# Mutating a helical minibinder against a HECT domain-containing protein

The target was a HECT domain-containing protein from ray-finned fish (Actinopteri), possibly a single domain of it: MFRPDLSPAGSNKQHKEVLTLGFWADYLLDCEEKATAVCLEDLMMFATGLTAVPPAGMTPPPRIQFLSVSPFPVANTCANTLKLPICDSYSIFKANMDFGIQNAPGFGCS

The starting design was a minibinder of 93 residues: HKKKKKKKSKKERKEAISEILILLIEIVQAPESEDEELFKIFMKMAKEAGIEKKYLKKLEKIGKKFIKNPGDKKSRRKALRAWLRIIRELMKQ

Predicted complex (target, then binder):
Amino acid sequence: MFRPDLSPAGSNKQHKEVLTLGFWADYLLDCEEKATAVCLEDLMMFATGLTAVPPAGMTPPPRIQFLSVSPFPVANTCANTLKLPICDSYSIFKANMDFGIQNAPGFGCS
Amino acid sequence: HKKKKKKKSKKERKEAISEILILLIEIVQAPESEDEELFKIFMKMAKEAGIEKKYLKKLEKIGKKFIKNPGDKKSRRKALRAWLRIIRELMKQ
Repeated sequence: MFRPDLSPAGSNKQHKEVLTLGFWADYLLDCEEKATAVCLEDLMMFATGLTAVPPAGMTPPPRIQFLSVSPFPVANTCANTLKLPICDSYSIFKANMDFGIQNAPGFGCS
Repeated sequence: HKKKKKKKSKKERKEAISEILILLIEIVQAPESEDEELFKIFMKMAKEAGIEKKYLKKLEKIGKKFIKNPGDKKSRRKALRAWLRIIRELMKQ
């Protein structure tokens, strides 16, 4: 479970972050139903370097952060941190998530 | 039930609805075993936010449907998508 690092409540920045989190939820549901270019295991590998959450959990706990300078996601697997691009459209968000994850170093290593 | 605010300003309502969306993302990420507990919290937060009764009835009906079908991942996804759509629409108001 990824916990988001949100800007202050009531800010315009947090409003955009919360909307992007809605797209993240849609993306997870699409991954589960195999309607994305990557599966949930690929998403976990991108964000954490693991295909699944270990029984003991993850250290450090997984986090979501936001970025505005790139349309593509970025991961820091040492910190279990996924940086989501702020976005106004799910179709664009989904395409950029698919592209960024598929073109990450090590994608497809089974 | 003690409510701290019986009538919310437009700004306060938007903030409460954002918090509901954040909880919904937690539900999407959580294991199915937590669905019933989180559904109760979700409905409590929706009522406290001052969401109109017609939407509360719709949200509750959707939630009860998938809670009654544990293990049915397709039904759960469909319900969560419907909730996301409704909450996102309420954020625009």

The site lay mainly along a helical stretch of the target, running from the hydrophobic Val18, Leu19 and Leu21, past the small Gly22 and Ala25, to Leu28 and Leu29. The target's acidic Asp26, Asp30, Glu32 and Glu33 bordered this surface, as did its loop residues Met1, Phe2, Leu6, Ala9 and Gly10. The binder faced the site with helices 1 and 4.

Every structure and outcome described here was predicted, and none came from a binding measurement. Each mutant was made from the best design so far, called the template, and compared with it. All mutations were in the binder.

1. The mutant p.Ile22Glu ranked worse than the starting design. In helix 1, Ile22 had rested against the target's Leu6 and Val18, whereas glutamate reached only Leu6. Binder Arg81 also lost its hydrogen bond to the backbone of target Leu29. A carboxylate is costly to shield from water, which probably made it a poor match for these nonpolar neighbours.

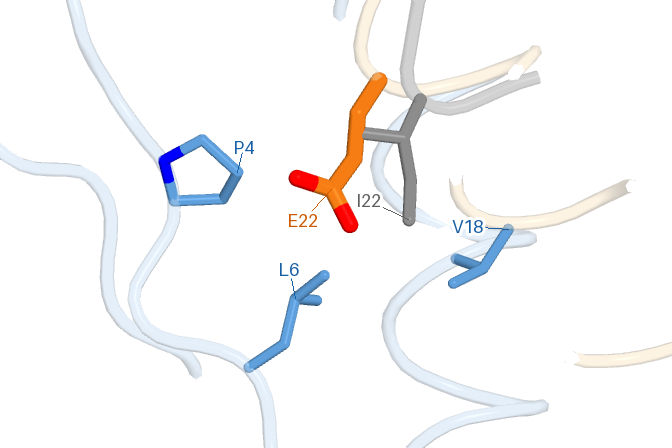
The p.Ile22Glu mutation, with the old side chain in gray, the new one in orange, and target Pro4, Leu6 and Val18 in blue. The close-ups each come from a single predicted structure, whose polar contacts are dashed; the discussion ignores those that don't recur across predictions.

2. With p.Gln29Arg, the modelled interface deteriorated. Gln29, in helix 1, had touched the target's Met1, Phe2 and Leu28 while hydrogen bonding to Trp24 and the Phe2 backbone. Arginine kept only Leu28, and contacts shifted elsewhere, including the loss of a salt bridge from binder Arg77 to target Glu32. An amide both donates and accepts hydrogen bonds, a role that the longer, donor-only arginine side chain presumably could not fill.

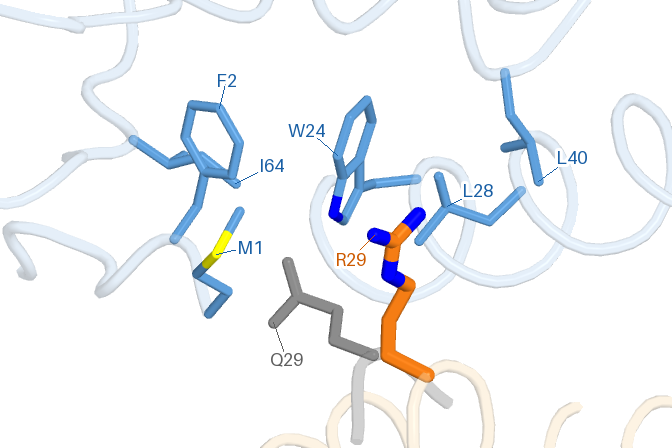
The p.Gln29Arg mutation among target residues including Met1, Phe2, Trp24 and Leu28.

3. In helix 4, p.Arg77Met ranked worse. Methionine lay against the target's Leu29, Glu32 and Glu33 just as arginine had, but the salt bridges to the glutamates were gone. This suggested that covering the acidic patch was not enough, and that it favored a polar partner.

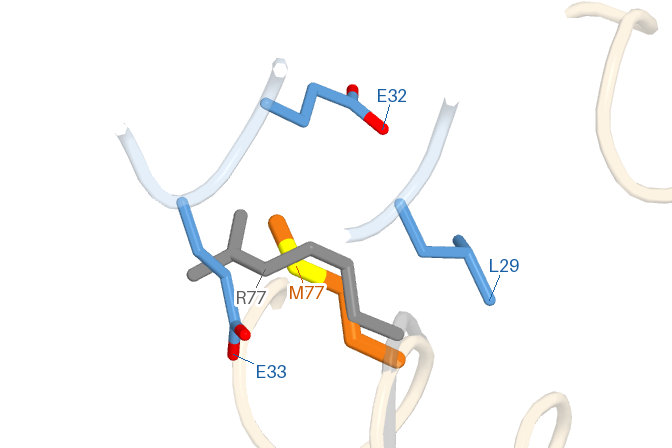
The p.Arg77Met mutation beside target Leu29, Glu32 and Glu33.

4. The ranking was essentially unchanged by p.Leu21Val, so the template stayed. Either side chain at this helix 1 position met target Val18. Around it, binder Ser18 and Ile22 lost touch with Val18, binder Ile25 gained target Ala25, and binder Glu15 moved from target Gly10 to Ala9. The shorter residue seemed to rearrange the packing without net benefit.

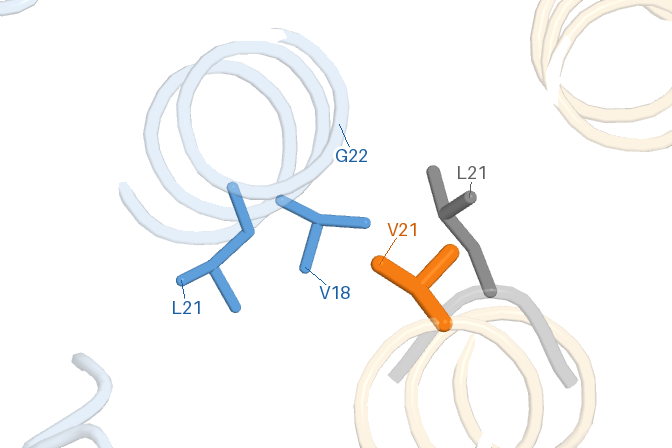
The p.Leu21Val mutation with target Val18, Leu21 and Gly22.

5. The modelled interface deteriorated with p.Arg88Trp. Arg88, in helix 4, had formed a salt bridge with target Asp26. Tryptophan leaned on target Leu19 instead, while binder Arg81 took up a bridge to Asp26. The bulky indole may have fitted this surface too poorly to repay what arginine had provided.

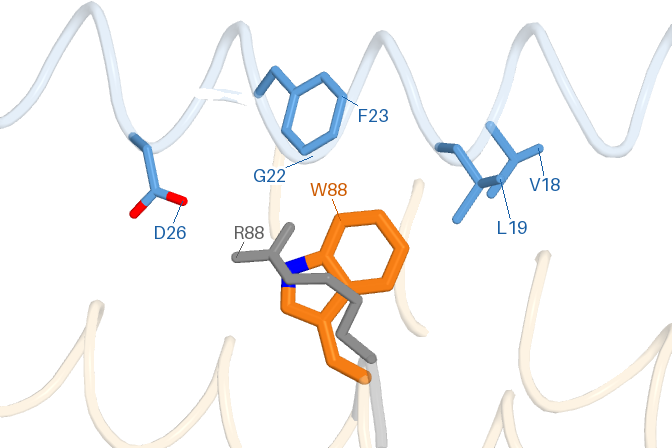
The p.Arg88Trp mutation with target Val18, Leu19, Gly22, Phe23 and Asp26.

6. With p.Leu21Met, the modelled interface improved, and this mutant became the template. Leucine had reached only target Val18, while methionine kept that contact and extended to target Gly22. Binder Leu84 also came against target Asp26. Glycine leaves a shallow hollow on a helix surface, and a long, flexible, unbranched side chain probably settled into it more easily than leucine or valine could.

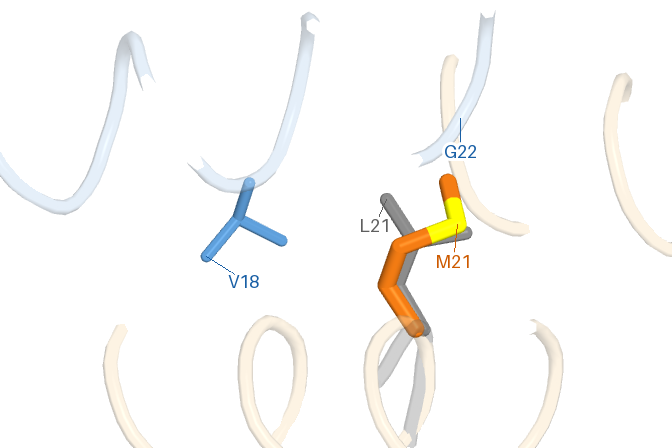
The p.Leu21Met mutation beside target Val18 and Gly22.

7. The mutant p.Glu15Gln ranked about level with the new template and was not kept. Glu15, in helix 1, had lain against target Gly10. Glutamine touched target Ala9 and hydrogen bonded to the target's Gln14 and Gly10 backbone. These bonds brought no clear gain, perhaps because water can satisfy such groups equally well at the rim of an interface.

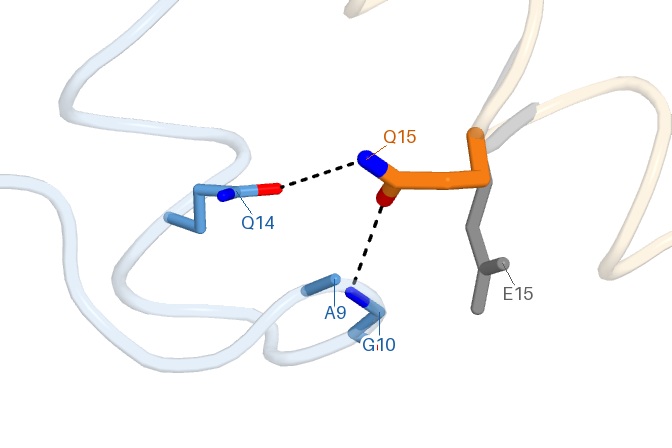
The p.Glu15Gln mutation near target Ala9, Gly10 and Gln14.

8. Little changed in the ranking with p.Arg81Lys, and the template kept arginine. Lysine reproduced this helix 4 residue's contact with target Leu29 and its salt bridges to target Asp30 and Glu33. Both side chains carry a positive charge on a flexible hydrocarbon stem, which apparently made them interchangeable here.

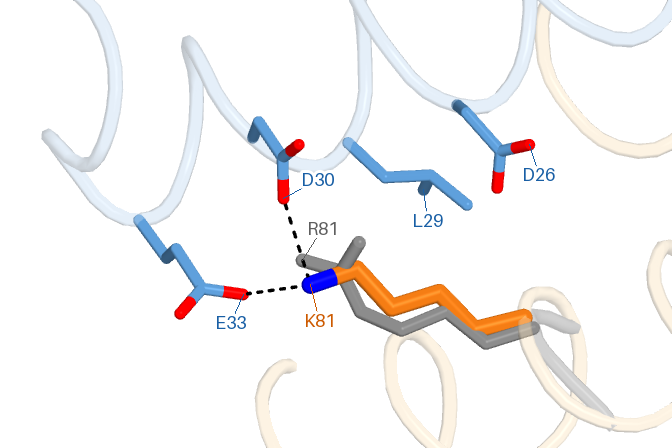
The p.Arg81Lys mutation with target Asp26, Leu29, Asp30 and Glu33.

9. The mutant p.Arg88Phe ranked about the same and was set aside. In this template, Arg88 touched target Phe23, hydrogen bonded to the target's Gly22 backbone and paired with its Asp26. Phenylalanine gave up the polar interactions but spread across target Leu19, Gly22 and Phe23, while binder Arg81 bridged to Asp26. That broader fit may have supplied the compensation that tryptophan lacked, although the two were tried on different templates.

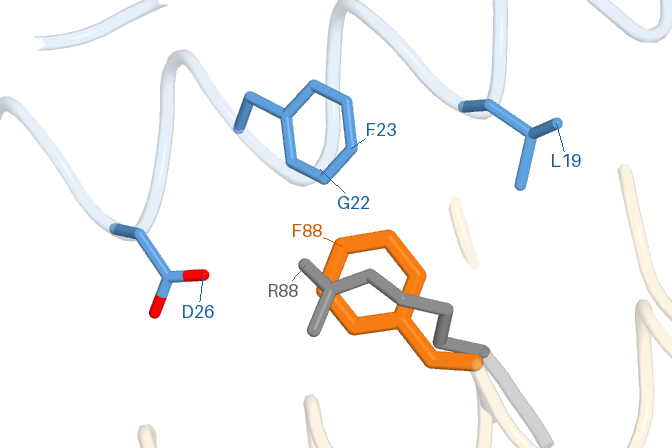
The p.Arg88Phe mutation with target Leu19, Gly22, Phe23 and Asp26.

10. With p.Arg77His, the modelled interface held steady, leaving the template as it was. Histidine stayed against the target's Leu29, Glu32 and Glu33, exchanging a salt bridge to Glu32 for hydrogen bonds to Glu32 and Glu33. Binder Arg81 added a bridge to target Asp26. Set beside the methionine result, this implied that position 77 could engage the glutamates through either charge or hydrogen bonding.

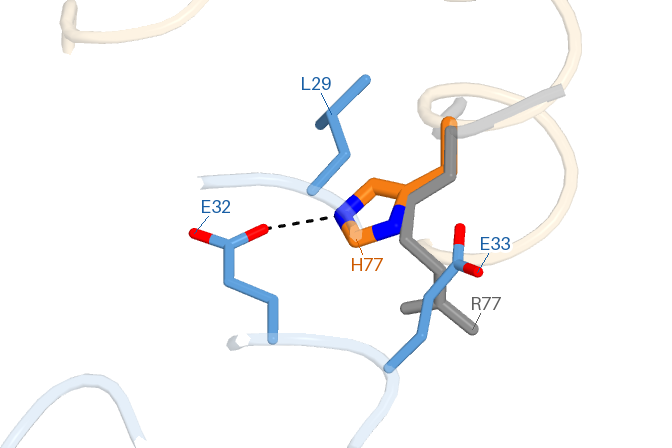
The p.Arg77His mutation beside target Leu29, Glu32 and Glu33.

11. The double mutant p.Ile25Val + p.Gly63Tyr ranked better, and both mutations joined Met21 in the template. In helix 1, Ile25 had contacted target Leu21, whereas valine met both Leu21 and Ala25. Binder Met91 also gained a backbone hydrogen bond to target His15. Position 63, in helix 3, had no lasting contact with the target before or after. The smaller valine may have let the helices seat more closely, and replacing glycine may have steadied helix 3, but neither mutation was tried alone, so neither could be given the credit.

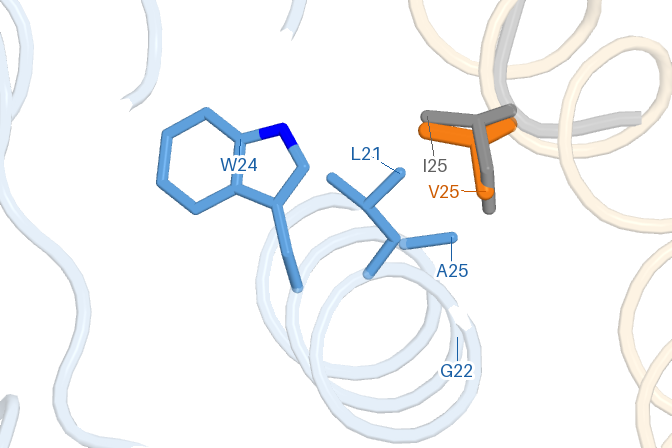
The p.Ile25Val mutation with target Leu21, Gly22, Trp24 and Ala25.

12. The double mutant p.Lys54Val + p.Arg81Lys ranked on a par with the template and was not carried forward. Position 54, in helix 3, formed no persistent contact with the target as either residue. Lys81 again preserved the contact with target Leu29 and the bridges to target Asp30 and Glu33, and binder Arg77 gained a bridge to Glu33. The chemistry facing the target was therefore much as before.

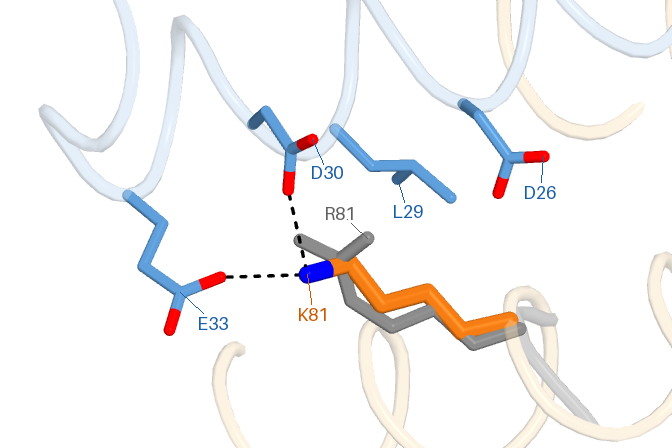
The p.Arg81Lys mutation of the double mutant, near target Asp26, Leu29, Asp30 and Glu33.

13. On its own, p.Arg81Lys made no appreciable difference to this template's ranking and was again left out. Lysine held the same target partners, Leu29, Asp30 and Glu33, and the bridge from binder Arg77 to target Glu33 reappeared. Comparison with the preceding mutant suggested that Val54 had been neither helping nor hurting.

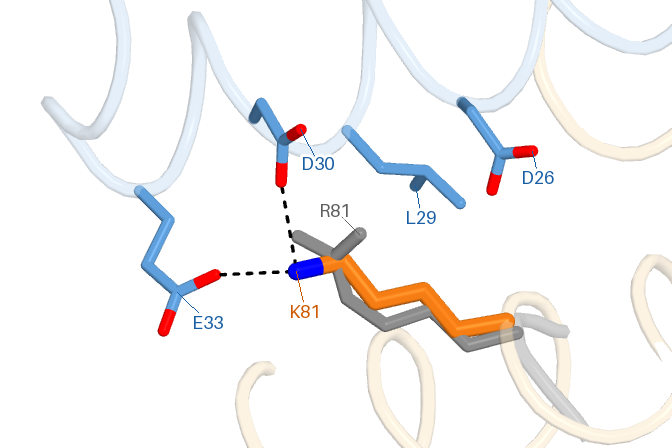
The single p.Arg81Lys mutation near target Asp26, Leu29, Asp30 and Glu33.

14. In helix 2, p.Lys44Arg left the ranking about where it was and was not adopted. Neither side chain engaged the target consistently. A swap that preserved charge away from the site presumably had little means of affecting the interface.

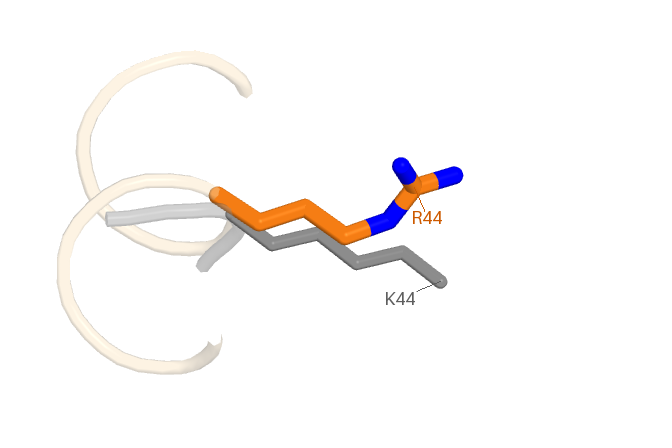
The p.Lys44Arg mutation, with no target residue near enough to be drawn.

15. With p.Val25Arg, the modelled interface deteriorated. Valine had sat against the target's Leu21 and Ala25. Arginine kept Ala25 but left Leu21, stretching to the target's Pro4 and Trp24 and hydrogen bonding to its Phe2 backbone. Binder Gln29 lost its packing against Phe2, although binder Ser18 gained target Val18. Despite its new contacts, a long, charged residue probably suited this nonpolar spot poorly and crowded Gln29.

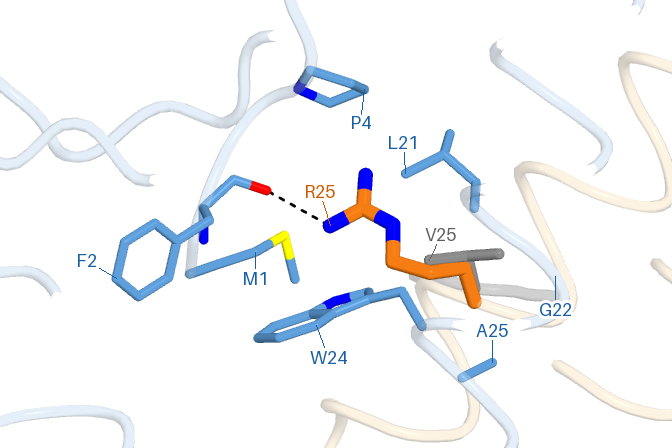
The p.Val25Arg mutation among target residues including Phe2, Pro4, Leu21, Trp24 and Ala25.

16. Repeated on the current template, p.Glu15Gln ranked about the same, and glutamate stayed. Glutamine again traded simple contact with target Gly10 for a hydrogen bond to its backbone and a contact with target Ala9. The matching outcome on two templates strengthened the inference that bonding to this loop added little.

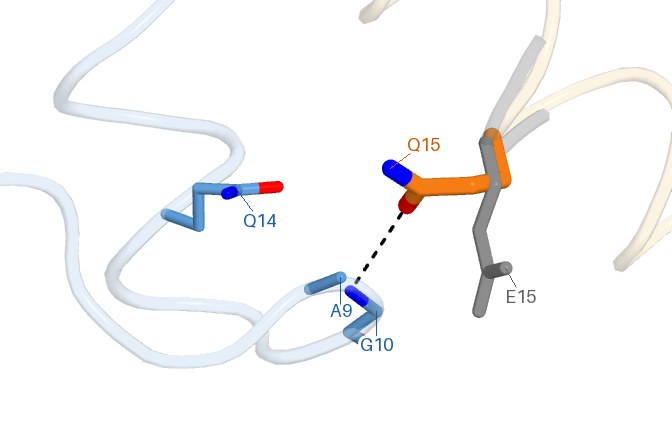
The p.Glu15Gln mutation beside target Ala9 and Gly10.

17. The ranking scarcely moved with p.Glu15Asp, which was not retained. Aspartate kept the negative charge but, being shorter by a methylene, only grazed target Gly10, where glutamate had rested. Loosening this contact seemed to matter as little as adding to it had.

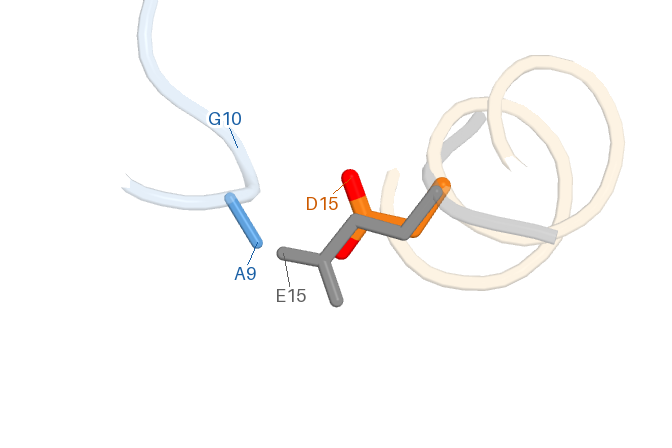
The p.Glu15Asp mutation beside target Ala9 and Gly10.

18. The mutant p.Arg81Gln ranked roughly level with the template and did not replace it. Glutamine maintained contact with target Leu29 but lost the salt bridges to target Asp30 and Glu33, and binder Glu26 parted from target Met1. Binder Arg77 picked up a bridge to Glu33, which may have softened the loss. The charge at position 81 thus appeared dispensable, at least with Arg77 nearby.

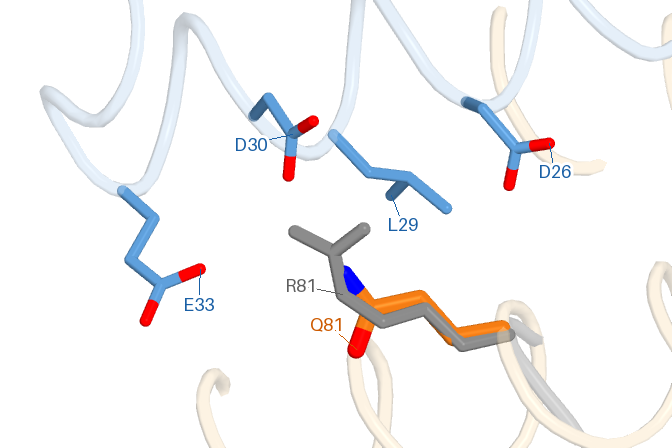
The p.Arg81Gln mutation with target Asp26, Leu29, Asp30 and Glu33.

19. With p.Leu23Ser, the modelled interface neither clearly improved nor deteriorated, and leucine remained. Although it lay in helix 1, position 23 made no sustained contact with the target in either form. Binder Gln29 lost its contact with target Leu28, without evident cost.

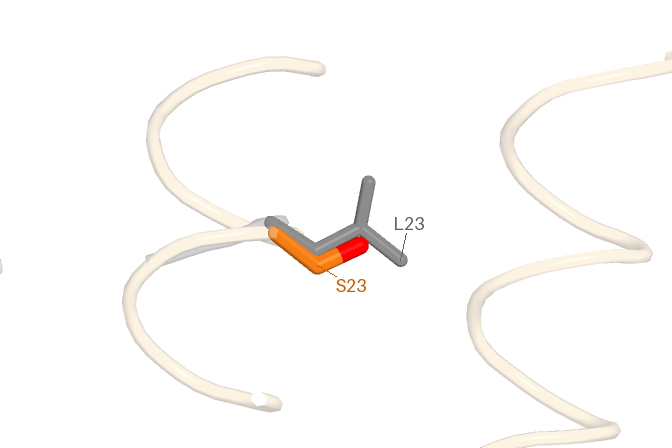
The p.Leu23Ser mutation, with no target residue close enough to be shown.

The best design overall was mutant 11, which carried p.Leu21Met + p.Ile25Val + p.Gly63Tyr. It ranked far better than the starting design, and its interface was predicted with confidence.

Its sequence was: HKKKKKKKSKKERKEAISEIMILLVEIVQAPESEDEELFKIFMKMAKEAGIEKKYLKKLEKIYKKFIKNPGDKKSRRKALRAWLRIIRELMKQ

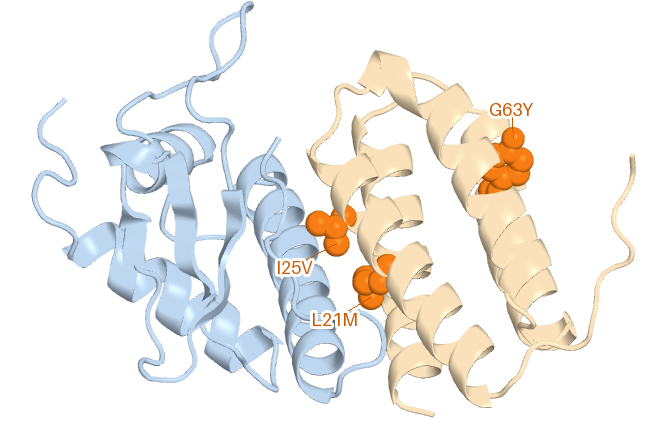
The whole final complex, with the target in pale blue, the binder in pale orange, and the side chains that differ from the start as orange spheres.

Taken together, the predictions favored a binder that covered the target's helical face with well-sized nonpolar side chains. In helix 1, that meant methionine at 21 to span target Val18 and Gly22, and a hydrophobic residue such as isoleucine at 22 against target Leu6 and Val18. Position 25 suited a compact nonpolar residue facing target Leu21 and Ala25, although the gain with valine was seen only alongside binder Tyr63. Glutamine was favored at 29, hydrogen bonding to the target's Trp24 and Phe2 backbone. The binder's Val28, Leu80, Leu84 and Met91 completed the nonpolar face but were never varied.

Along the target's acidic edge, the predictions allowed helix 4 more freedom. They favored a hydrogen bond donor at 77, either arginine or histidine, though Arg77 showed no salt bridge in the final model. Arginine, lysine or glutamine served at 81, and arginine or phenylalanine at 88. Binder positions 15, 23, 44 and 54 were indifferent to the mutations tried. The changes to avoid, as predicted, were glutamate at 22 or arginine at 25 within the nonpolar face, arginine in place of the amide at 29, methionine against the glutamates at 77, and the bulk of tryptophan at 88.